# Swapping antibody side chains against a transposase helix-turn-helix domain

The target was a transposase helix-turn-helix domain-containing protein from Cyanophyceae.

Target sequence: MKFWRAKQLTSRKFKRLTGVSRRTFQEMVGLVKAHEKKKKKSGRRPKLIIEDKVLMVIQYWREYRTYYHIGLDFGLSESAVCRIVFKIENILNFVKKV

Starting antibody Fv, numbered sequentially along each chain: VH: EVQLEESGPELVRPGTSVKISCKASGYSFFTRPIGWVKQRPGHGFEWIGDIIMFIGRITNNEKFRGKAILTADTSSSTAYMQLSSLTSEDSAVYFCARRPRPDESKGYWGQGTSVTVSS VL: DIVLTQAAFSNPVTLGASASISCRSSKSLVDSYGYTYLYWYLQKPGQSPQLLIYQGSKRASGAPDRFSGSGSGTDFTLRISRVEAEDVGVYYCAQNLQPPYTFGGGTKLEIK

The two are predicted to dock like this:
């Protein structure tokens, strides 16, 4: 489920469908956004916004599905999903260690 | 690489509680379910439940609802299982484990914690 | 609940012979994308389970090549070619398709 659809849910439905509270989700997004702000990117054509990437990673964690299955839900290749999951996990783990 | 280390053996009295720990080290343990499994001597395994530490998600086997409480401490990389109102039927070896995903070629198990409930 | 059924004992085998262990599931363990959620574990005396086979047929990291898995959506077989003394223990099938996640009762490998 992409963020534009998840954004429209009540807090109860958001937690039921995503598996996390809206507050926890927003905290995760904030951590990733803060890390990305430190990187000077020139690219202007991301397929997913950070909120979509975090939702995709949470789905990967909880659903016990392959990168291929997740890619079908988000319109991405298996390799693109793998890179996003790896990147987001590294960001979140780095913040926990600091 | 993931390693799971459980707390040592417990000898406890009926009607009390016990709390078992599972310390995880290695790659991204926060983001994968850590499960708990019961094994009685000479018999099979029963899955108790899972916890994903980073998001606090718990999935319970209904059979163990009210018996087992799963918690975690992310700062110490440790999952916990508390067993309450102990009876002799709770005497078992308890494992923490990370179940392999369908595309993963490796699973991880703690060494097991023996719990003995005796009067 | 998905029930996994195993015989408690294998047919006794001599060292160097082949052994087969069966597991039957009450429900198909194959999802709509073709992934199989059947796993084989060996528990040697006094040890934690070790993963031998995942996806019903794929050899786990570090598992000897004499172990192989086969089967359909409900009927699965673990085969051990050239049985060695270190293979003694209890073999469990397990499913990760849906909670509650379940195990077979275990099959003890016997050597003549």
């Amino acid at each position: 489920m992409k963020f534009w659809r998840a954004k429209q849910l009540t807090s109860r439905k958001f937690k039921r469908l995503t598996g996390v509270s809206r507050r926890t989700f927003q905290e995760m997004v904030g951590l990733v956004k803060a890390h990305e702000k430190k990187k000077k990117k020139s690219g202007r054509r991301p397929k997913l916004i950070i909120e979509d990437k975090v939702l995709m990673v949470i789905q990967y964690w909880r659903e016990y599905r392959t990168y291929y299955h997740i890619g079908l839900d988000f319109g991405l290749s298996e390799s693109a999903v793998c890179r996003i999951v790896f990147k987001i996990e590294n960001i979140l783990n780095f913040v926990k260690k600091v | 690489e993931v390693q799971l280390e459980e707390s040592g053996p417990e000898l406890v009295r009926p009607g009390t509680s016990v709390k078992i720990s599972c310390k995880a080290s290695g790659y991204s343990f926060f983001t994968r379910p850590i499960g708990w499994v019961k094994q009685r001597p000479g018999h099979g395994f029963e899955w108790i439940g899972d916890i994903i530490m980073f998001i606090g998600r718990i999935t319970n086997n209904e059979k163990f609802r009210g018996k087992a409480i799963l918690t975690a401490d992310t700062s110490s990389s440790t999952a916990y299982m508390q067993l309450s109102s102990l009876t002799s039927e709770d005497s078992a070896v308890y494992f923490c484990a990370r179940r392999p995903r369908p595309d993963e070629s490796k699973g991880y198990w703690g060494q097991g914690t023996s719990v003995t409930v005796s009067s | 609940d998905i029930v996994l059924t195993q015989a408690a004992f294998s047919n006794p085998v001599t060292l160097g012979a082949s052994a087969s262990i069966s597991c039957r599931s009450s429900k198909s363990l194959v999802d709509s994308y073709g992934y199989t959620y059947l796993y084989w574990y060996l528990q040697k005396p006094g040890q934690s389970p070790q993963l031998l086979i995942y996806q019903g047929s794929k050899r786990a990291s570090g598992a000897p090549d004499r172990f192989s898995g086969s089967g359909s959506g409900t009927d699965f077989t673990l085969r051990i070619s050239r049985v060695e003394a270190e293979d003694v223990g209890v073999y469990y099938c397990a499913q990760n398709l849906q909670p509650p996640y379940t195990f077979g009762g275990g099959t003890k490998l016997e050597i003549k």

Every structure and binding effect here is a model's best guess, computed rather than measured.

## Round 1: Heavy-chain Thr31→Met

Thr31, in CDR-H1, had no reliable contacts, because the model could not settle on how the starting antibody met the target. Predicted affinity for the Thr31→Met variant went down. The placement stayed uncertain, so no contact explained why the longer, greasier side chain fared worse.

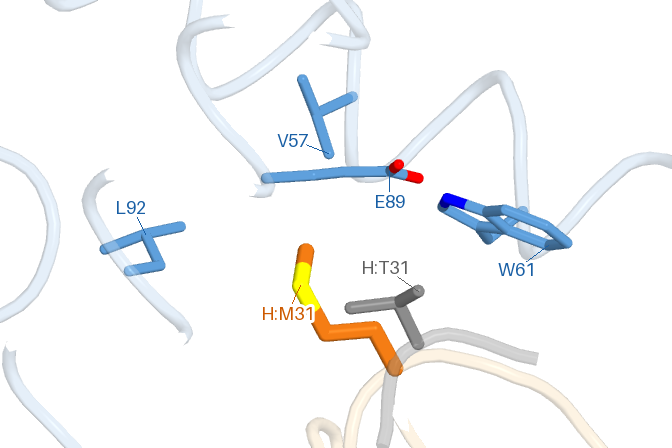
Heavy-chain Thr31→Met, with the old side chain in gray, the new one in orange, and target Val57, Trp61, Glu89 and Leu92 in blue. The close-ups each come from a single predicted structure, whose polar contacts are dashed; some don't hold up in repeat predictions, and the text doesn't count them.

## Round 2: Heavy-chain Tyr27→Met

The parent, meaning the best design so far, was still the starting antibody, and its CDR-H1 Tyr27 had no known partner. As far as modelled binding went, Tyr27→Met was about neutral. Trading the ring for a flexible chain left the docking unresolved, and tyrosine stayed.

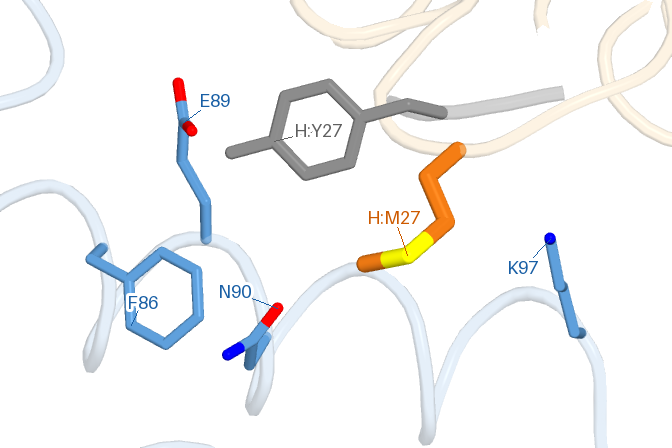
Heavy-chain Tyr27→Met with target Phe86, Glu89, Asn90 and Lys97.

## Round 3: Heavy-chain Thr31→Phe/Pro102→Met

Neither Thr31 nor Pro102, in CDR-H3, had dependable contacts in the parent. The thing to know about this pair was that it weakened the predicted interaction. Both swaps added hydrophobic bulk without yielding a clear binding mode. They came together, so neither could be blamed individually, and both were dropped.

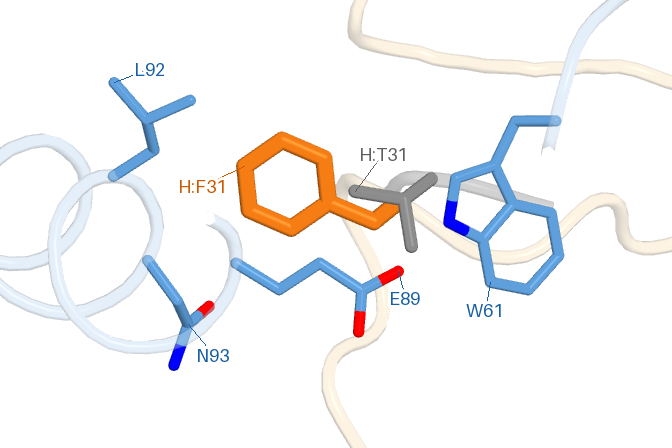
Heavy-chain Thr31→Phe with target Trp61, Glu89, Leu92 and Asn93.

## Round 4: Light-chain Tyr35→Thr

Tyr35 sat in CDR-L1, with no contacts that could be trusted. Predicted affinity for the Tyr35→Thr variant stayed about the same. The smaller threonine rested against target Thr66, but that contact apparently offered no net advantage, and the parent kept its tyrosine.

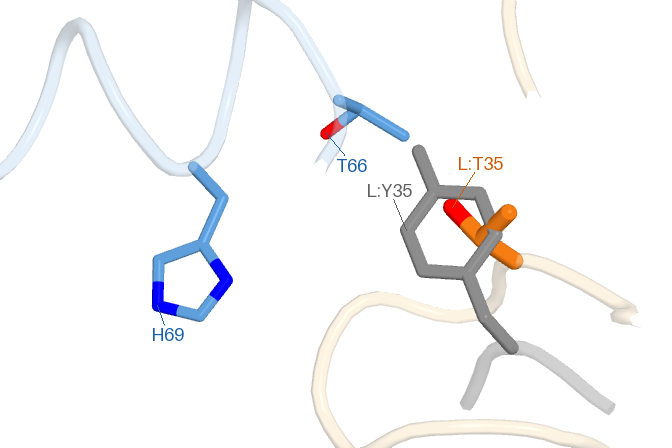
Light-chain Tyr35→Thr with target Thr66 and His69.

## Round 5: Heavy-chain Thr31→Asp

This swap put a negative charge on the still unplaced Thr31. For computed binding, Thr31→Asp was detrimental. No credible complex emerged to show why. With methionine, phenylalanine and aspartate all appearing in poorer variants, threonine seemed to suit the position, although size alone could not account for that.

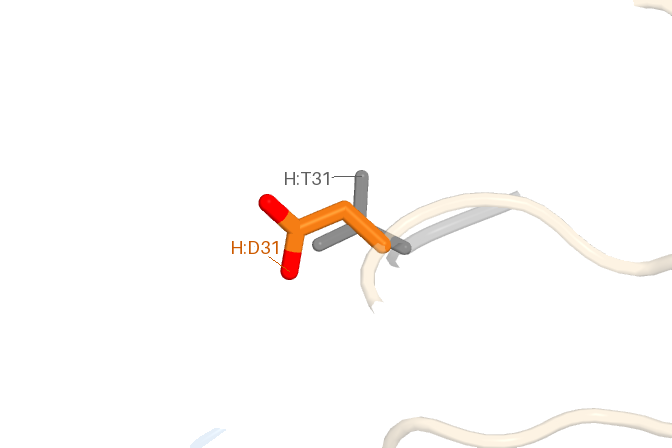
Heavy-chain Thr31→Asp, with the old binder laid onto the new pose and no target residue close enough to draw.

## Round 6: Light-chain Tyr37→Arg

Tyr37, also in CDR-L1, had no established partner on the target. Replacing it with arginine weakened the predicted interaction. A flat aromatic had become a long, positively charged side chain, but the docking was too uncertain to say which difference mattered.

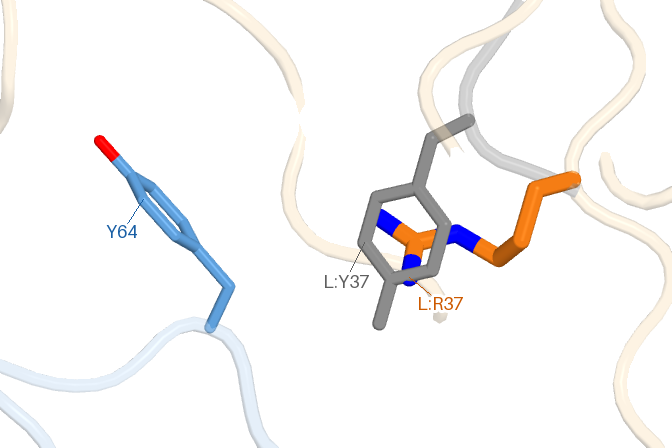
Light-chain Tyr37→Arg with target Tyr64.

## Round 7: Light-chain Tyr33→Arg

The contacts of CDR-L1 Tyr33 were likewise undefined. Predicted affinity for the Tyr33→Arg variant fell. The target is rich in lysine and arginine, so extra positive charge may have been unwelcome, though there was no trustworthy pose to check that against.

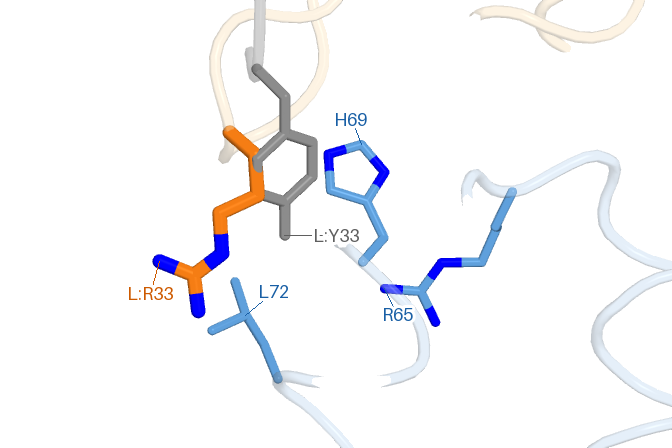
Light-chain Tyr33→Arg with target Arg65, His69 and Leu72.

## Round 8: Light-chain Tyr37→Phe

Here Tyr37, still without a defined contact, lost only its hydroxyl. As far as predicted binding went, Tyr37→Phe was roughly neutral, and it was not kept. The pose remained unsettled, but the contrast with arginine suggested that an uncharged ring mattered more than the hydroxyl.

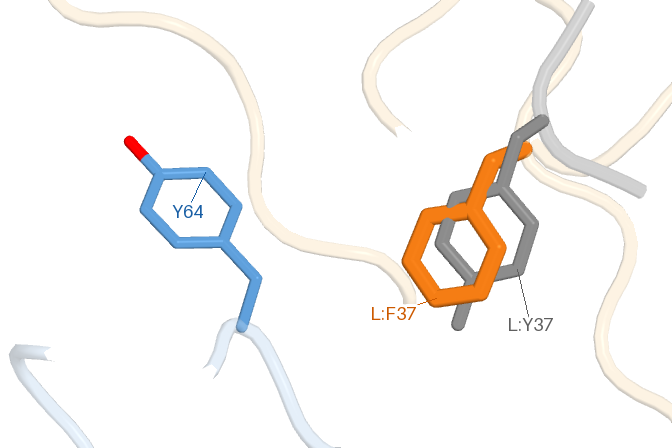
Light-chain Tyr37→Phe with target Tyr64.

## Round 9: Heavy-chain Pro33→Lys

Pro33, in CDR-H1, had no identifiable contact in the starting antibody. The thing to know about Pro33→Lys was that it strengthened the modelled interaction, making this variant the new parent.

Lys33 lay against target Arg62 and hydrogen-bonded to its backbone. Lysine has the reach and the hydrogen-bond donor that proline lacks, which probably helped fix the antibody in place. A positive side chain could thus sit beside a target arginine when the backbone supplied a partner.

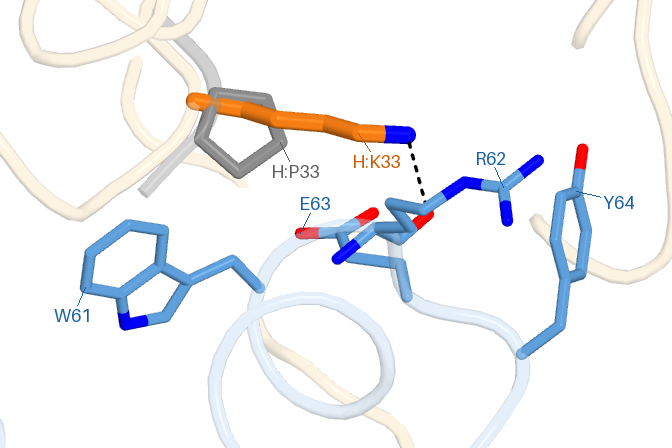
Heavy-chain Pro33→Lys with target Trp61, Arg62, Glu63 and Tyr64.

## Round 10: Heavy-chain Ile55→Leu/Pro102→Gly

In the new parent, CDR-H2 Ile55 nestled against target Val20, Met28 and Trp61, while Pro102 touched target Thr66. Predicted affinity for the double variant went up, and both swaps were carried forward.

Leu55 kept the same hydrophobic partners and also reached target Ile58. Gly102 only grazed target Tyr60, Tyr64, Arg65 and Thr66, but its neighbors rearranged. Heavy-chain Arg101 gave up hydrogen bonds to the backbone of target Tyr60 and Arg65, and took over a salt bridge with target Glu89 from heavy-chain Arg32. New hydrogen bonds joined heavy-chain Asp103 to target Tyr60, and light-chain Tyr33 to target Asp73.

Leucine may have fitted the hydrophobic patch better, or glycine may have freed CDR-H3 to settle. The round could not separate the two.

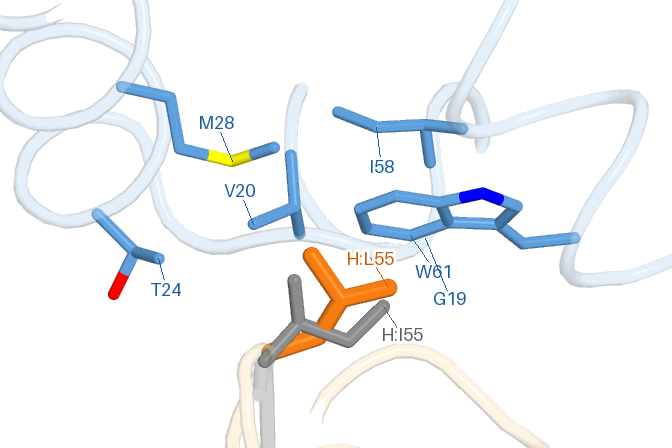
Heavy-chain Ile55→Leu with target Gly19, Val20, Thr24, Met28, Ile58 and Trp61.

## Round 11: Heavy-chain Phe30→Leu

Phe30, in CDR-H1, leaned on target Lys96. For predicted binding, Phe30→Leu was beneficial, and it joined the parent.

Leu30 kept that contact, suggesting that an aliphatic side chain was enough beside the lysine. Elsewhere, heavy-chain Ser28 came away from target Asn93, and light-chain Tyr33 lost its hydrogen bond to target Asp73. These contact changes did not explain the gain.

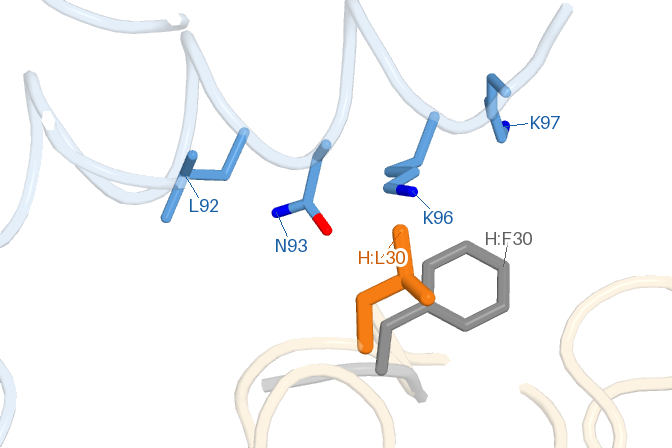
Heavy-chain Phe30→Leu with target Leu92, Asn93, Lys96 and Lys97.

## Round 12: Heavy-chain Phe54→His

Phe54, in CDR-H2, sat among target Met28, Leu31, Leu92 and Lys96. Swapping it for histidine greatly weakened the predicted interaction, and phenylalanine stayed.

The model could no longer place the antibody with confidence. Histidine is also aromatic, but smaller and much more polar, so it was probably a poor match for this largely oily helical surface. Phe54 looked like an anchor for the whole interface.

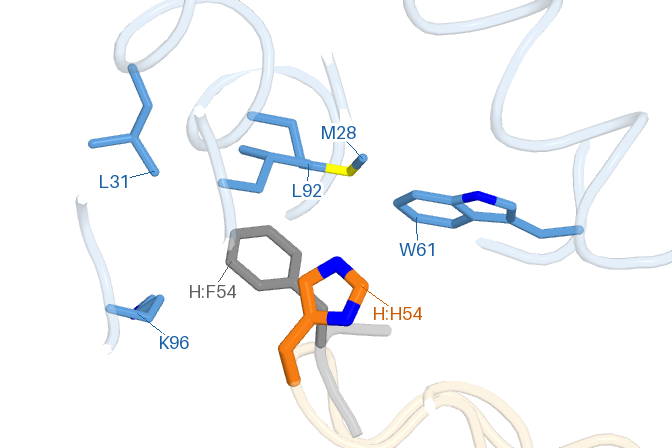
Heavy-chain Phe54→His, with the variant laid onto the earlier design's pose beside target Met28, Leu31, Trp61, Leu92 and Lys96.

## Round 13: Heavy-chain Arg32→Tyr

Arg32, in CDR-H1, had made no consistent target contact in the parent. Predicted affinity for the Arg32→Tyr variant rose, and it became the parent.

Tyr32 found no lasting partner either. However, heavy-chain Thr31 gained a backbone hydrogen bond to target Trp61 and a hydrogen bond to target Asn93. Heavy-chain Ile52 met target Arg62, while heavy-chain Leu55 slipped off target Ile58. The benefit was probably indirect: tyrosine may have reseated the loop, or removed an unpaired positive charge near a basic target.

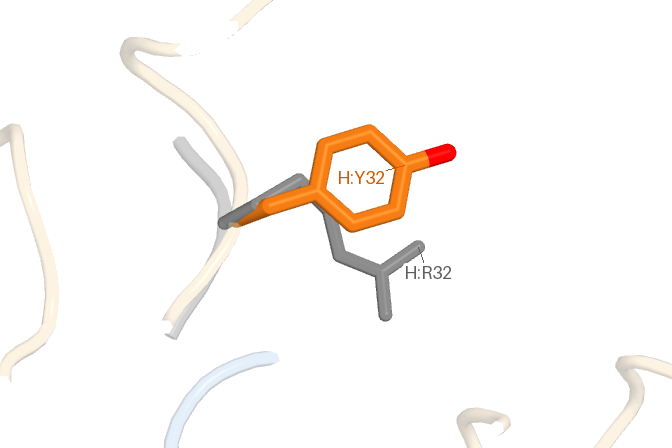
Heavy-chain Arg32→Tyr, with no target residue close enough to draw.

## Round 14: Heavy-chain Arg101→Asn

Arg101, in CDR-H3, lay along target Tyr60 and formed the salt bridge with target Glu89. As far as computed binding went, Arg101→Asn was severely detrimental, and it was discarded.

Asn101 touched target Tyr60 and Tyr64, but the short, neutral side chain could not make the salt bridge. Heavy-chain Lys33 gained hydrogen bonds to the backbone of target Trp61 and Glu63, and heavy-chain Asp50 gained one to target Tyr64. These apparently fell well short of replacing the lost charge pair.

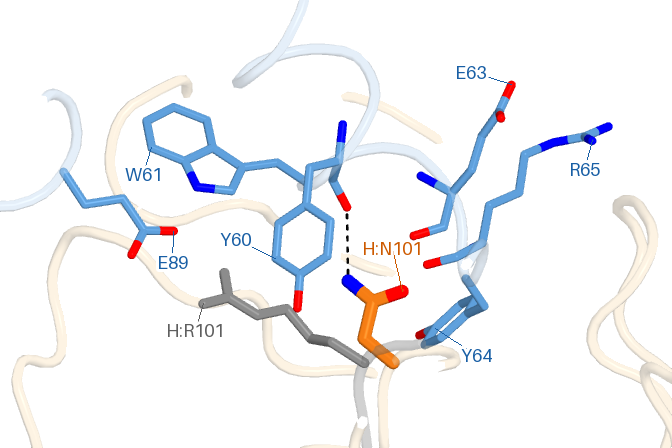
Heavy-chain Arg101→Asn with target Tyr60, Trp61, Glu63, Tyr64, Arg65 and Glu89.

## Round 15: Light-chain Tyr101→Ile

Tyr101, in CDR-L3, rested against target Tyr64. The thing to know about Tyr101→Ile was that it weakened the predicted interaction, so the parent stood. Ile101 held no stable contact with the target, probably because it lacked the reach and flat face of the ring.

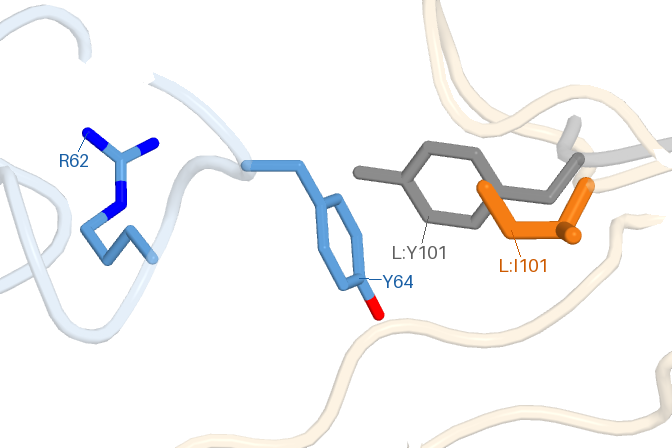
Light-chain Tyr101→Ile with target Arg62 and Tyr64.

## The final design

The best design came from round 13 and carried heavy-chain Phe30→Leu/Arg32→Tyr/Pro33→Lys/Ile55→Leu/Pro102→Gly, with the light chain unchanged. Its predicted binding was far better than the starting antibody's, although the modelled interface was only moderately confident.

Final sequence: VH: EVQLEESGPELVRPGTSVKISCKASGYSFLTYKIGWVKQRPGHGFEWIGDIIMFLGRITNNEKFRGKAILTADTSSSTAYMQLSSLTSEDSAVYFCARRPRGDESKGYWGQGTSVTVSS VL: DIVLTQAAFSNPVTLGASASISCRSSKSLVDSYGYTYLYWYLQKPGQSPQLLIYQGSKRASGAPDRFSGSGSGTDFTLRISRVEAEDVGVYYCAQNLQPPYTFGGGTKLEIK

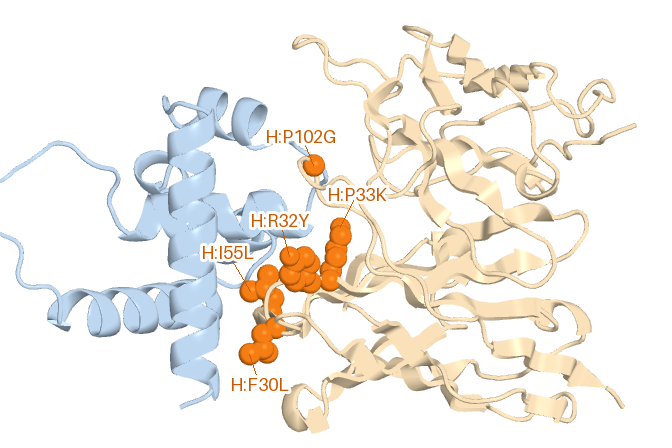
The whole final complex, with the target in pale blue, the binder in pale orange, and side chains that differ from the start as orange spheres.

## What this target wanted from a binder

The predictions favored hydrophobic side chains against target Val20, Met28, Trp61 and Leu92, supplied by heavy-chain Phe54 and Leu55, with heavy-chain Leu30 beside target Lys96. They also favored a long, positive side chain at heavy-chain position 101 to pair with target Glu89. The largest predicted losses came from replacing heavy-chain Phe54 and Arg101.

Around the target's Arg62 to Thr66 stretch, the models favored hydrogen-bond donors and rings. Heavy-chain Lys33 reached the backbone of target Arg62 and joined heavy-chain Arg99 in hydrogen-bonding to target Tyr64, which light-chain Tyr101 also touched. On either side, heavy-chain Thr31 hydrogen-bonded to target Trp61 and Asn93, and light-chain Tyr33 and Tyr35 lay against target His69.

The changes to avoid, by these predictions, were a polar ring at heavy-chain 54, a short neutral side chain at heavy-chain 101, methionine or aspartate at heavy-chain 31, and isoleucine at light-chain 101. Arginine was also disfavored at light-chain 33 and 37, and did less well than tyrosine at heavy-chain 32. Positive charge seemed to pay off where it had a specific partner.